Side-chain changes in a minibinder against a DUF1307 protein

The target was the DUF1307 domain-containing protein from Erysipelothrix larvae.

Target sequence: MLLLLLIITGCAQSNPSTDATGFLCEKQDYGLVEVRELILDSDGTIKKLISTSRIEFDASQSADVTIEDYQMFLAQLYESLVSQDDGINYSSQIIENIIEVIMTFDMVQISDSTLVWLGLPIENTQNRIIVEQYIDNLESNGYQCKTTTATLG

Starting binder, a 94-residue miniprotein: MFDKLLSLLVRLLKLLAAYFKEELEEKKEKEEDEEEIEEIKDAAEVAADLLEKVLNKNGGVNVFDIISEIVRFISKYKNPKFIKFFFEAIKELQ

Modelled complex:
Amino acid sequence: MLLLLLIITGCAQSNPSTDATGFLCEKQDYGLVEVRELILDSDGTIKKLISTSRIEFDASQSADVTIEDYQMFLAQLYESLVSQDDGINYSSQIIENIIEVIMTFDMVQISDSTLVWLGLPIENTQNRIIVEQYIDNLESNGYQCKTTTATLG
Amino acid sequence: MFDKLLSLLVRLLKLLAAYFKEELEEKKEKEEDEEEIEEIKDAAEVAADLLEKVLNKNGGVNVFDIISEIVRFISKYKNPKFIKFFFEAIKELQ
């Protein structure tokens, strides 16, 4: 009885496989759209995270609360983060019935201890593994992620 | 630094948890709509879980994710009584 199975080797191509400069992850739930964009250096170093939230406000169901009241509450939460590190920035605007919130994290400037507390990836000698783990975590939480080649000047 | 943010989150989440717990008891006593009871029960569980995460010093605190979950939670539960109560609580927190 001769049983010789071909071992399928998962030989990757000899080229480095990525020309991606980042990831774009999106989650939509209950009138909230959350987008996280992770921007990398050519060596996989984490440079920047941009978080954009588009929050639908329904005035017919909001009693005596205005969209500006809700925007002020969101500012109270998010600007508390801005005060923790100069690398964190916040802005918001109202477009019709949507509040758009943008948080920008300079991942090189923000201290490692602050990044850990925020739940954001930190730089180390295995940045590719750290990025992949962060993306896997986002996907396990319902984000849909794709690679990007976008560059910001 | 983070003390003010954590204090705000704890106060907000305690108010939310107490609100949903009280609302759940009222709805059960009146034997109201089972779908509404389940929705309020789910909201109470989410609020309590978030509060535990903020208070738990031994499990890492992912503050940015917790803020995102609070915003998602508010966007999800659109009951008019909750909306009125929630934003009155916000005014008290200033």

All structures and binding outcomes described here were computed, and none was measured in an experiment.

Round 1 made the mutation I67Q in the binder's third helix, where Ile67 lay against the target's Leu77, Tyr78 and Leu81. Relative to the parent, at this point the starting design, predicted affinity was sharply lowered. The variant could not be placed reliably on the target, so there were no new contacts to explain why glutamine fared so poorly in this background. The parent was kept.

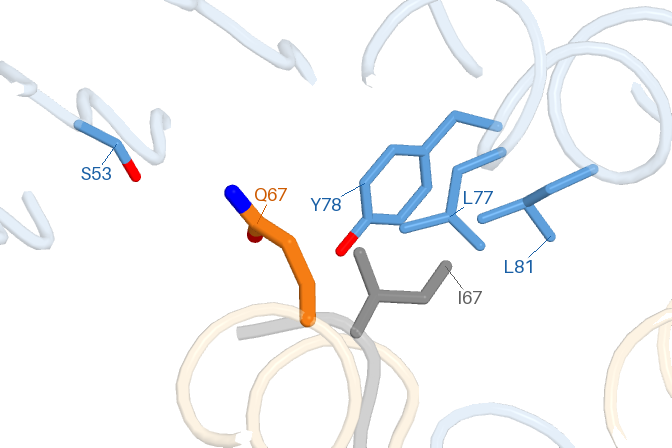
The I67Q site with target Leu77, Tyr78 and Leu81, showing the old side chain in gray, the new one in orange and target residues in blue. The close-ups each come from a single predicted structure, whose polar contacts are dashed; the text goes by what most predictions agree on, which may be fewer bonds.

Round 2 combined G59P/P80A. The binder's Gly59 sat in a loop without lasting target contact, while Pro80, in the fourth helix, grazed target Gln61. Carrying both mutations, the binder was predicted to attach more firmly, and it became the parent. Pro59 still stayed clear of the target, but Ala80 formed a backbone hydrogen bond with target Gln61 and met Ala63. Elsewhere, backbone bonds to target Trp117 and Leu118 were lost. Alanine has the backbone NH that proline lacks, and Pro59 may have stiffened its loop, but this round could not apportion the credit.

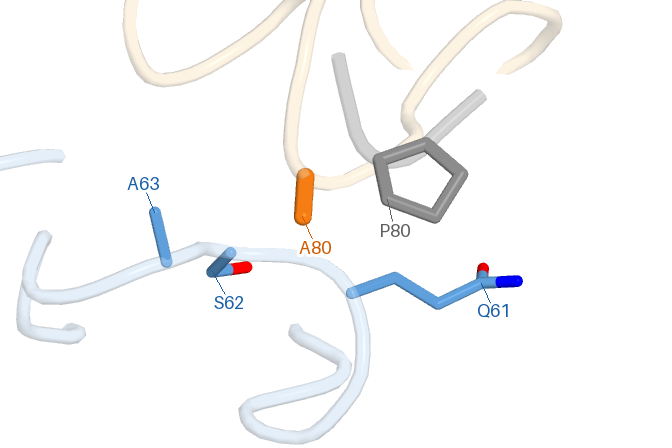
P80A beside target Gln61, Ser62 and Ala63.

Round 3 tried F64Y. The binder's Phe64, in the third helix, occupied a pocket formed by target Arg36, Ser51, Tyr78, Leu81, Met103 and Phe105. The variant probably bound much worse, going by the prediction, and was dropped. Tyr64 gained a hydrogen bond to target Ser51 but lost touch with Leu81. I would infer that this largely hydrophobic pocket accommodated the extra hydroxyl poorly, even with a partner available for it.

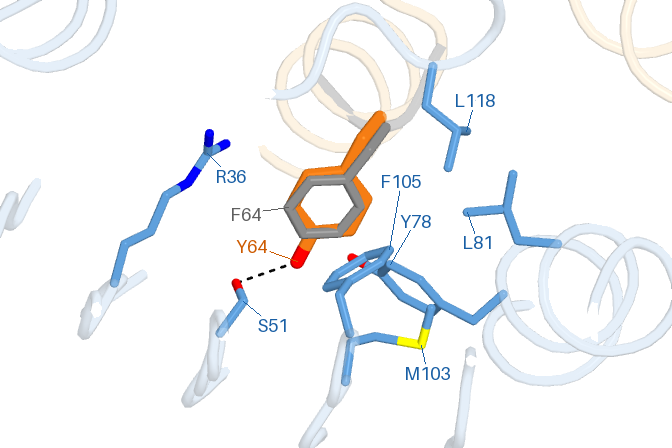
F64Y among target Arg36, Ser51, Tyr78, Leu81, Met103 and Phe105.

Round 4 introduced N79Y in the loop before the binder's fourth helix, where Asn79 only brushed target Gln61. The variant was expected to show far weaker binding than the parent and was set aside. Tyr79 found no stable partner, and the neighboring Ala80 lost its backbone bond to target Gln61. Asparagine often caps the start of a helix, so its role may have been to shape the binder here.

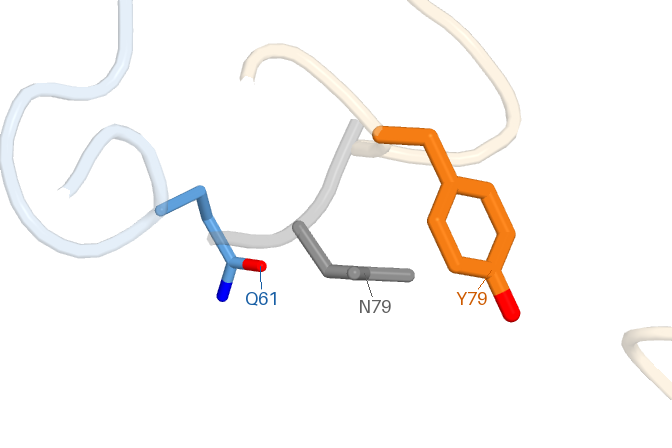
N79Y near target Gln61.

Round 5 tested F87I in the binder's fourth helix, whose Phe87 rested against target Val65, Tyr70 and Phe73. Compared with the parent, the variant ranked lower for predicted binding and was not retained. Of those partners, Ile87 kept only Phe73. A shorter, branched side chain presumably could not span the patch that the flat ring had covered.

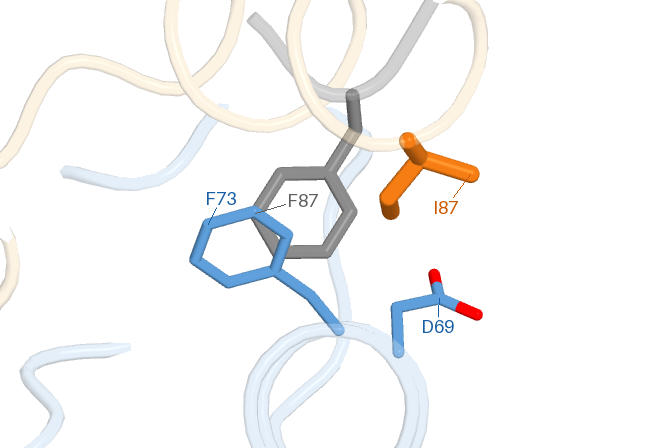
F87I near target Asp69 and Phe73, with the old binder superimposed on the new pose.

Round 6 paired D65E/F87Y. Asp65, in the binder's third helix, formed a salt bridge with target Arg36, and Phe87 again lay against target Val65, Tyr70 and Phe73. The predicted change in binding was a decrease, so the parent stood. Glu65 preserved the salt bridge, whereas Tyr87 left the hydrophobic patch and merely skimmed target Asp69. That made the tyrosine the likelier culprit, although neither mutation was tested alone.

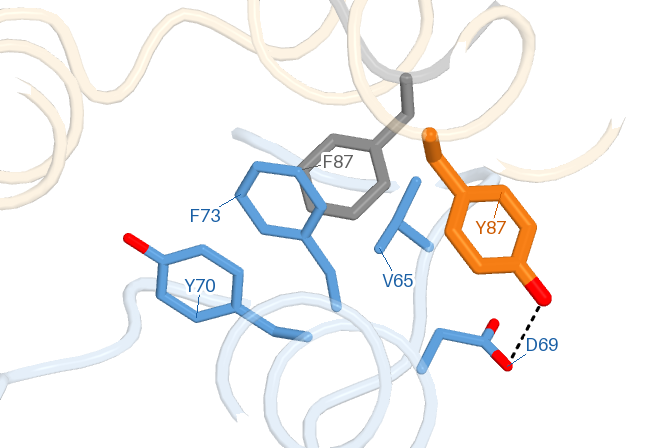
F87Y with target Val65, Asp69, Tyr70 and Phe73.

Round 7 considered S75A in the binder's third helix, where Ser75 made glancing contact with target Tyr30, Leu32, Ile55 and Tyr70. The computed affinity fell far below the parent's, and the mutation was discarded. Ala75 still brushed most of those residues, while the binder's Arg72 slipped away from target Lys27 and its Phe64 from target Tyr78. The site may have favored a polar group, but the local contacts did not account for so large a drop.

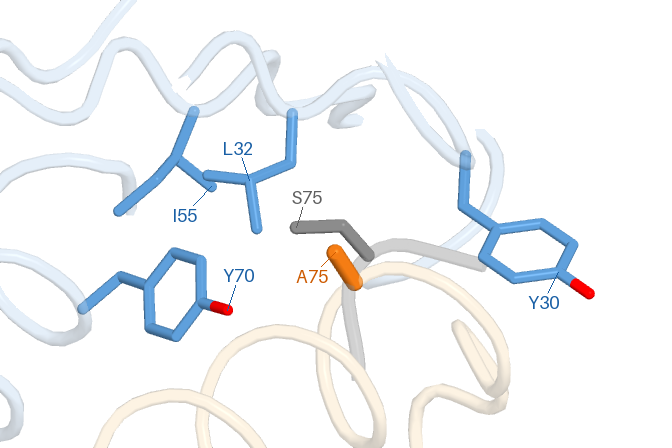
S75A with target Tyr30, Leu32, Ile55 and Tyr70.

Round 8 brought in I83V. Ile83, in the binder's fourth helix, leaned on Ser62 and Val65 in a target loop. With this mutation the binder was predicted to hold less firmly, and the parent remained. Val83 only just reached target Gln61 and Ser62 and no longer met Val65. Being one carbon smaller, it probably left the packing against the loop too loose.

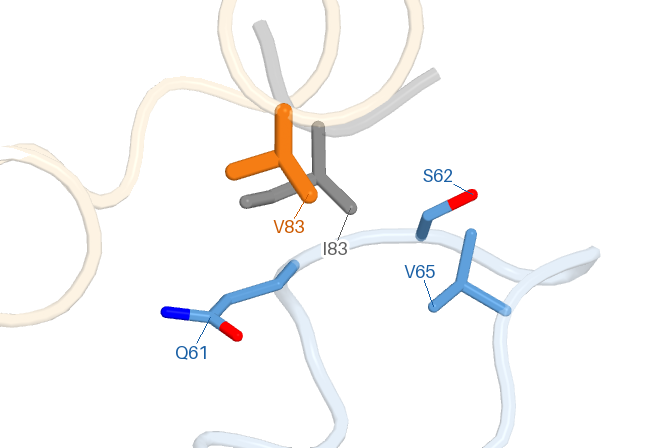
I83V beside target Gln61, Ser62 and Val65.

Round 9 made F87N, replacing the binder ring that contacted target Val65, Tyr70 and Phe73. In the prediction this variant bound worse, and it was not carried forward. Asn87 made only faint contact with target Asp64 and Val65. A small polar amide offered little to an aromatic surface, which suggested, as the isoleucine and tyrosine variants had, a need for a broad nonpolar ring.

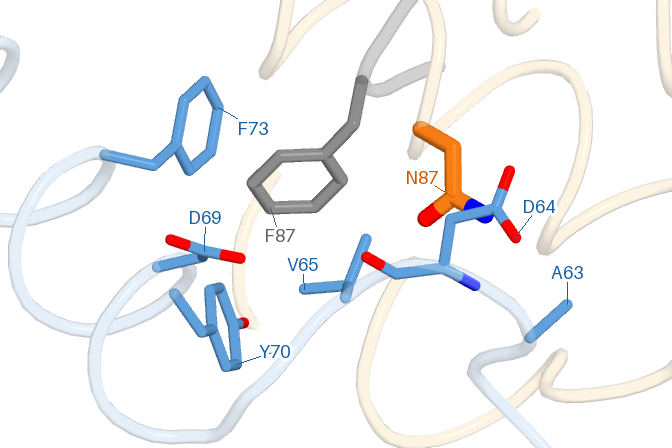
F87N with target Asp64, Val65, Tyr70 and Phe73.

Round 10 joined S75V/K78Y. The binder's Ser75 lightly touched target Tyr30, Leu32, Ile55 and Tyr70, and its loop residue Lys78 grazed target Tyr30, Glu56 and Gln61. Much weaker binding than the parent's was expected, and the pair was dropped. Val75 met target Gly31, while the new tyrosine settled against target Phe57, Gln61, Ser62 and Tyr70 and hydrogen-bonded to Ser62. However, the binder's Ile83 lost target Ser62 and its Phe87 lost target Tyr70. The new ring may have displaced useful packing, or losing the serine hydroxyl may again have been costly; the two could not be separated.

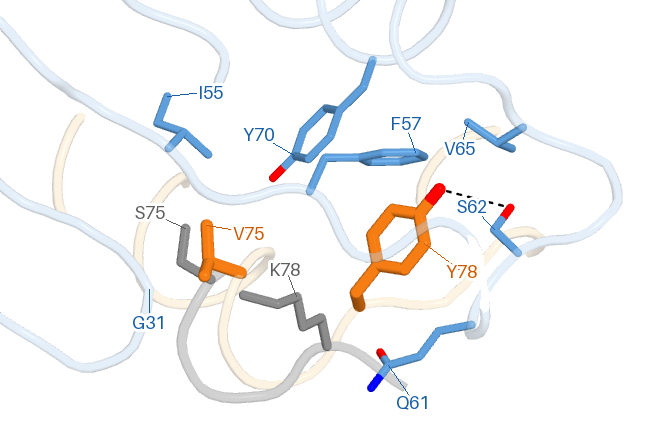
S75V/K78Y with target Gly31, Phe57, Gln61, Ser62 and Tyr70.

Round 11 tried A80K. The binder's Ala80 shared a backbone hydrogen bond with target Gln61 and touched Ala63. Set against the parent, the variant ranked higher for predicted binding and replaced it. Lys80 lay against target Gln61, though the backbone bond was not seen in this model, and the binder's Leu12 reached target Phe73. Lysine's long side chain may have suited the exposed loop, but no salt bridge appeared, and the contacts explained the gain only in part.

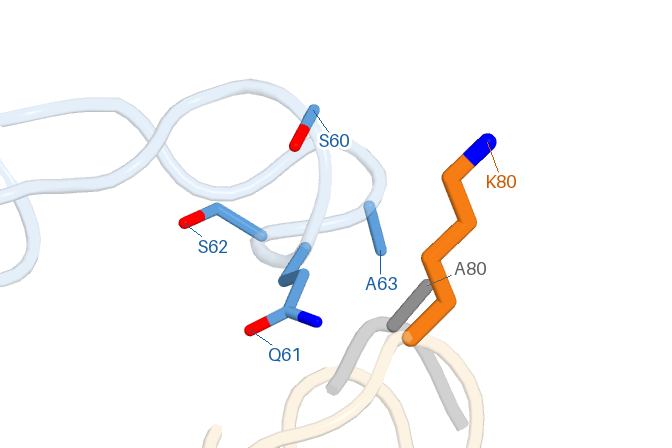
A80K beside target Ser60, Gln61, Ser62 and Ala63.

Round 12 applied F87I to the parent that now carried Lys80, in which Phe87 still covered target Val65, Tyr70 and Phe73. The computed effect on binding was a large decrease, and the phenylalanine stayed. Ile87 touched target Asp69 and Phe73 but neither Val65 nor Tyr70, and the binder's Phe64 lost contact with target Met103. Poor coverage of the patch again seemed the likely cause.

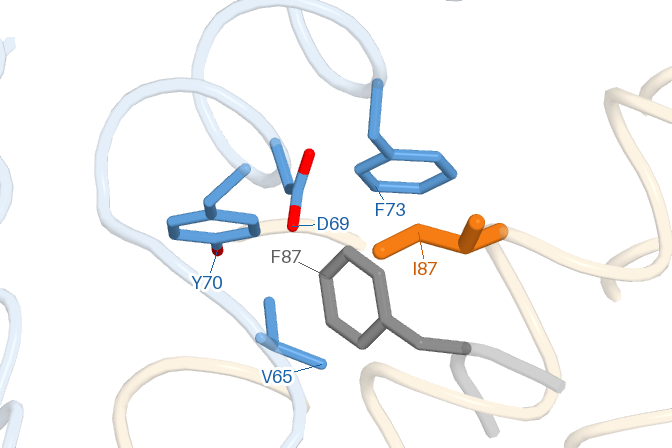
F87I with target Val65, Asp69, Tyr70 and Phe73.

Round 13 considered S75Q, at the binder serine that sat just within reach of target Tyr30, Leu32, Ile55 and Tyr70. Relative to the parent, predicted affinity was raised, and the mutation was adopted. Gln75 hydrogen-bonded to the backbone of target Tyr30 and Glu56 and to the side chain of Tyr70, while nestling against Tyr30 and Ile55. Its longer amide side chain apparently reached polar groups that serine was too short to engage and that neither alanine nor valine could satisfy.

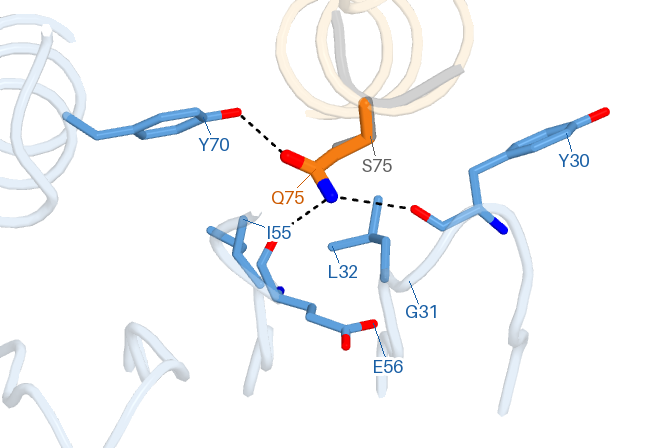
S75Q with target Tyr30, Ile55, Glu56 and Tyr70.

Round 14 made I67Q in a parent carrying Pro59, Gln75 and Lys80, where Ile67 contacted target Leu77 and Tyr78. Carrying this mutation, the binder was predicted to attach more firmly, and it became the parent. Gln67 lay along target Leu77, Tyr78 and Leu81 and added hydrogen bonds to the Leu77 backbone and to Ser80. The same mutation had fared very badly in round 1. Perhaps the intervening changes had settled the binder so that the amide could find its partners, though the contacts did not establish this.

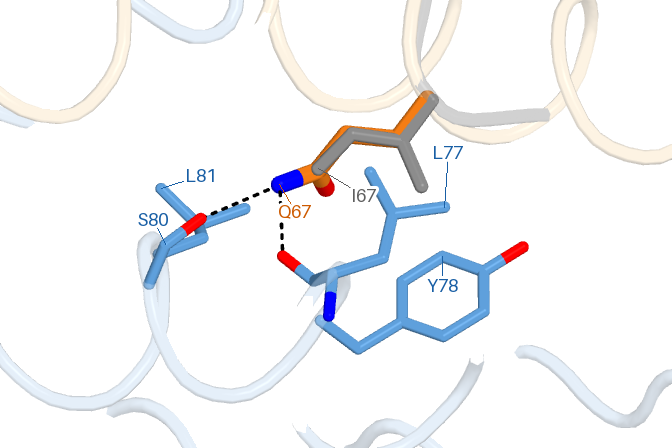
I67Q with target Leu77, Tyr78, Ser80 and Leu81.

Round 15 tested I90A in the binder's fourth helix, where Ile90 touched target Phe73. The variant probably bound about as well as the parent, according to the model, and the parent was kept. Ala90 still reached target Phe73. With the binder's Phe86 and Phe87 also around that ring, the extra bulk of isoleucine seemed dispensable.

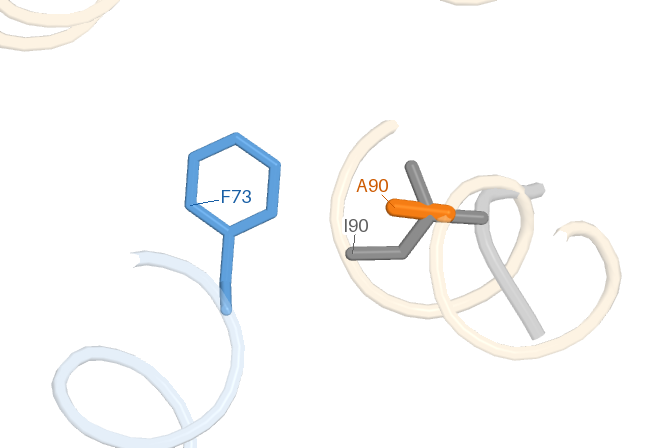
I90A beside target Phe73.

Round 16 put F87I into the parent with both new glutamines, where Phe87 continued to span target Val65, Tyr70 and Phe73. The variant was expected to bind far more weakly and was discarded. Ile87 retained only Val65, and the binder's Leu12 also came away from target Phe73. The hydrogen bonds acquired elsewhere apparently could not stand in for the ring's packing.

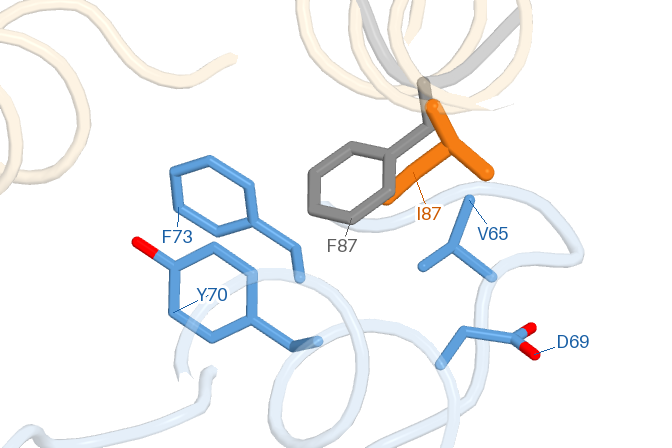
F87I with target Val65, Asp69, Tyr70 and Phe73.

Round 17 introduced K80P. In this parent the binder's Lys80 made a backbone hydrogen bond with target Gln61 and contacted both Gln61 and Ala63. Beside the parent, the variant ranked far lower for predicted binding, so lysine stayed. Pro80 only skimmed target Gln61, the backbone bond vanished, and the binder's Gln67 lost its bond to target Ser80. Proline's missing NH was a plausible cause, which also suggested that removing this proline had helped in round 2.

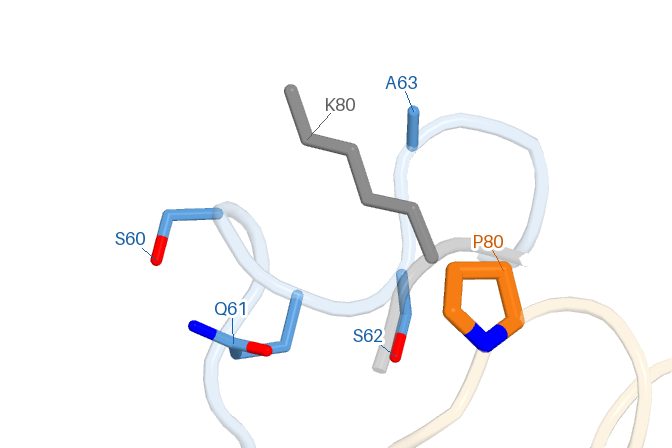
K80P beside target Ser60, Gln61, Ser62 and Ala63.

Round 18 tried Q67K. The binder's Gln67 lay along target Leu77, Tyr78 and Leu81, hydrogen-bonded to the Leu77 backbone and to Ser80. The predicted change in binding was a decrease, and the parent was retained. Lys67 kept contact with target Leu77 and Tyr78 but lost Leu81 and the hydrogen bonds. A charge probably suited this mostly nonpolar surface less well than a neutral amide that could both donate and accept.

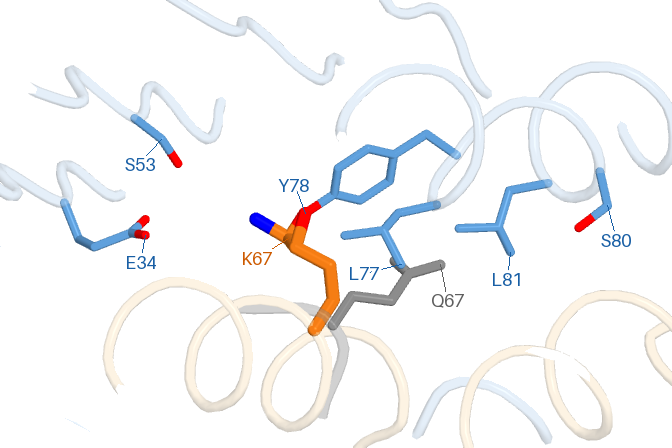
Q67K with target Leu77, Tyr78, Ser80 and Leu81.

The best design overall came from round 14 and differed from the start by G59P/I67Q/S75Q/P80K. It was predicted to bind far better than the starting binder, with a confidently modelled interface.

Final binder: MFDKLLSLLVRLLKLLAAYFKEELEEKKEKEEDEEEIEEIKDAAEVAADLLEKVLNKNPGVNVFDIQSEIVRFIQKYKNKKFIKFFFEAIKELQ

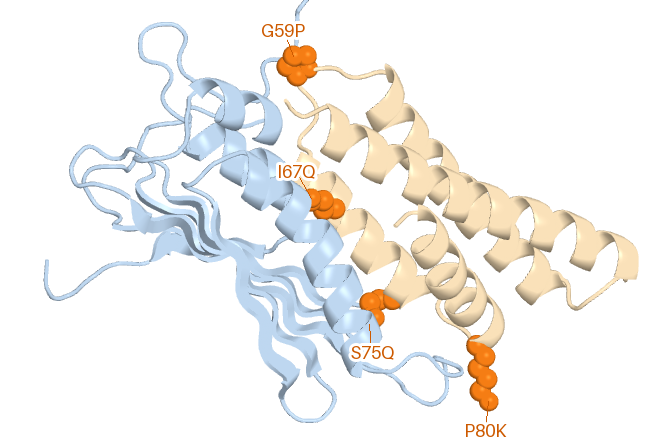
The whole final complex, with the target in pale blue, the binder in pale orange and the side chains that differ from the start as orange spheres.

For this target, the predictions favored a binder with two phenylalanine anchors: Phe64 in the pocket lined by target Tyr78, Leu81, Met103 and Phe105, and Phe87 across target Val65, Tyr70 and Phe73. Isoleucine was preferred to valine at binder position 83, whereas position 90 tolerated alanine. The models also retained salt bridges from binder Asp65 to target Arg36 and from binder Arg72 to target Asp29 and Glu34, along with hydrophobic cover over target Trp117, though none of these was tested in isolation.

Around those anchors, the predictions favored glutamine at binder position 75, reaching the target's Tyr30 and Glu56 backbone and its Tyr70 side chain. They also favored glutamine at 67, facing target Leu77 and Ser80, but only with the other adopted mutations in place. Position 80 did best as lysine, with its backbone free to bond to target Gln61. The choices they disfavored in the binder were tyrosine at 64 or 79, a smaller or more polar residue at 87, small nonpolar side chains at 75, lysine at 67 and proline at 80.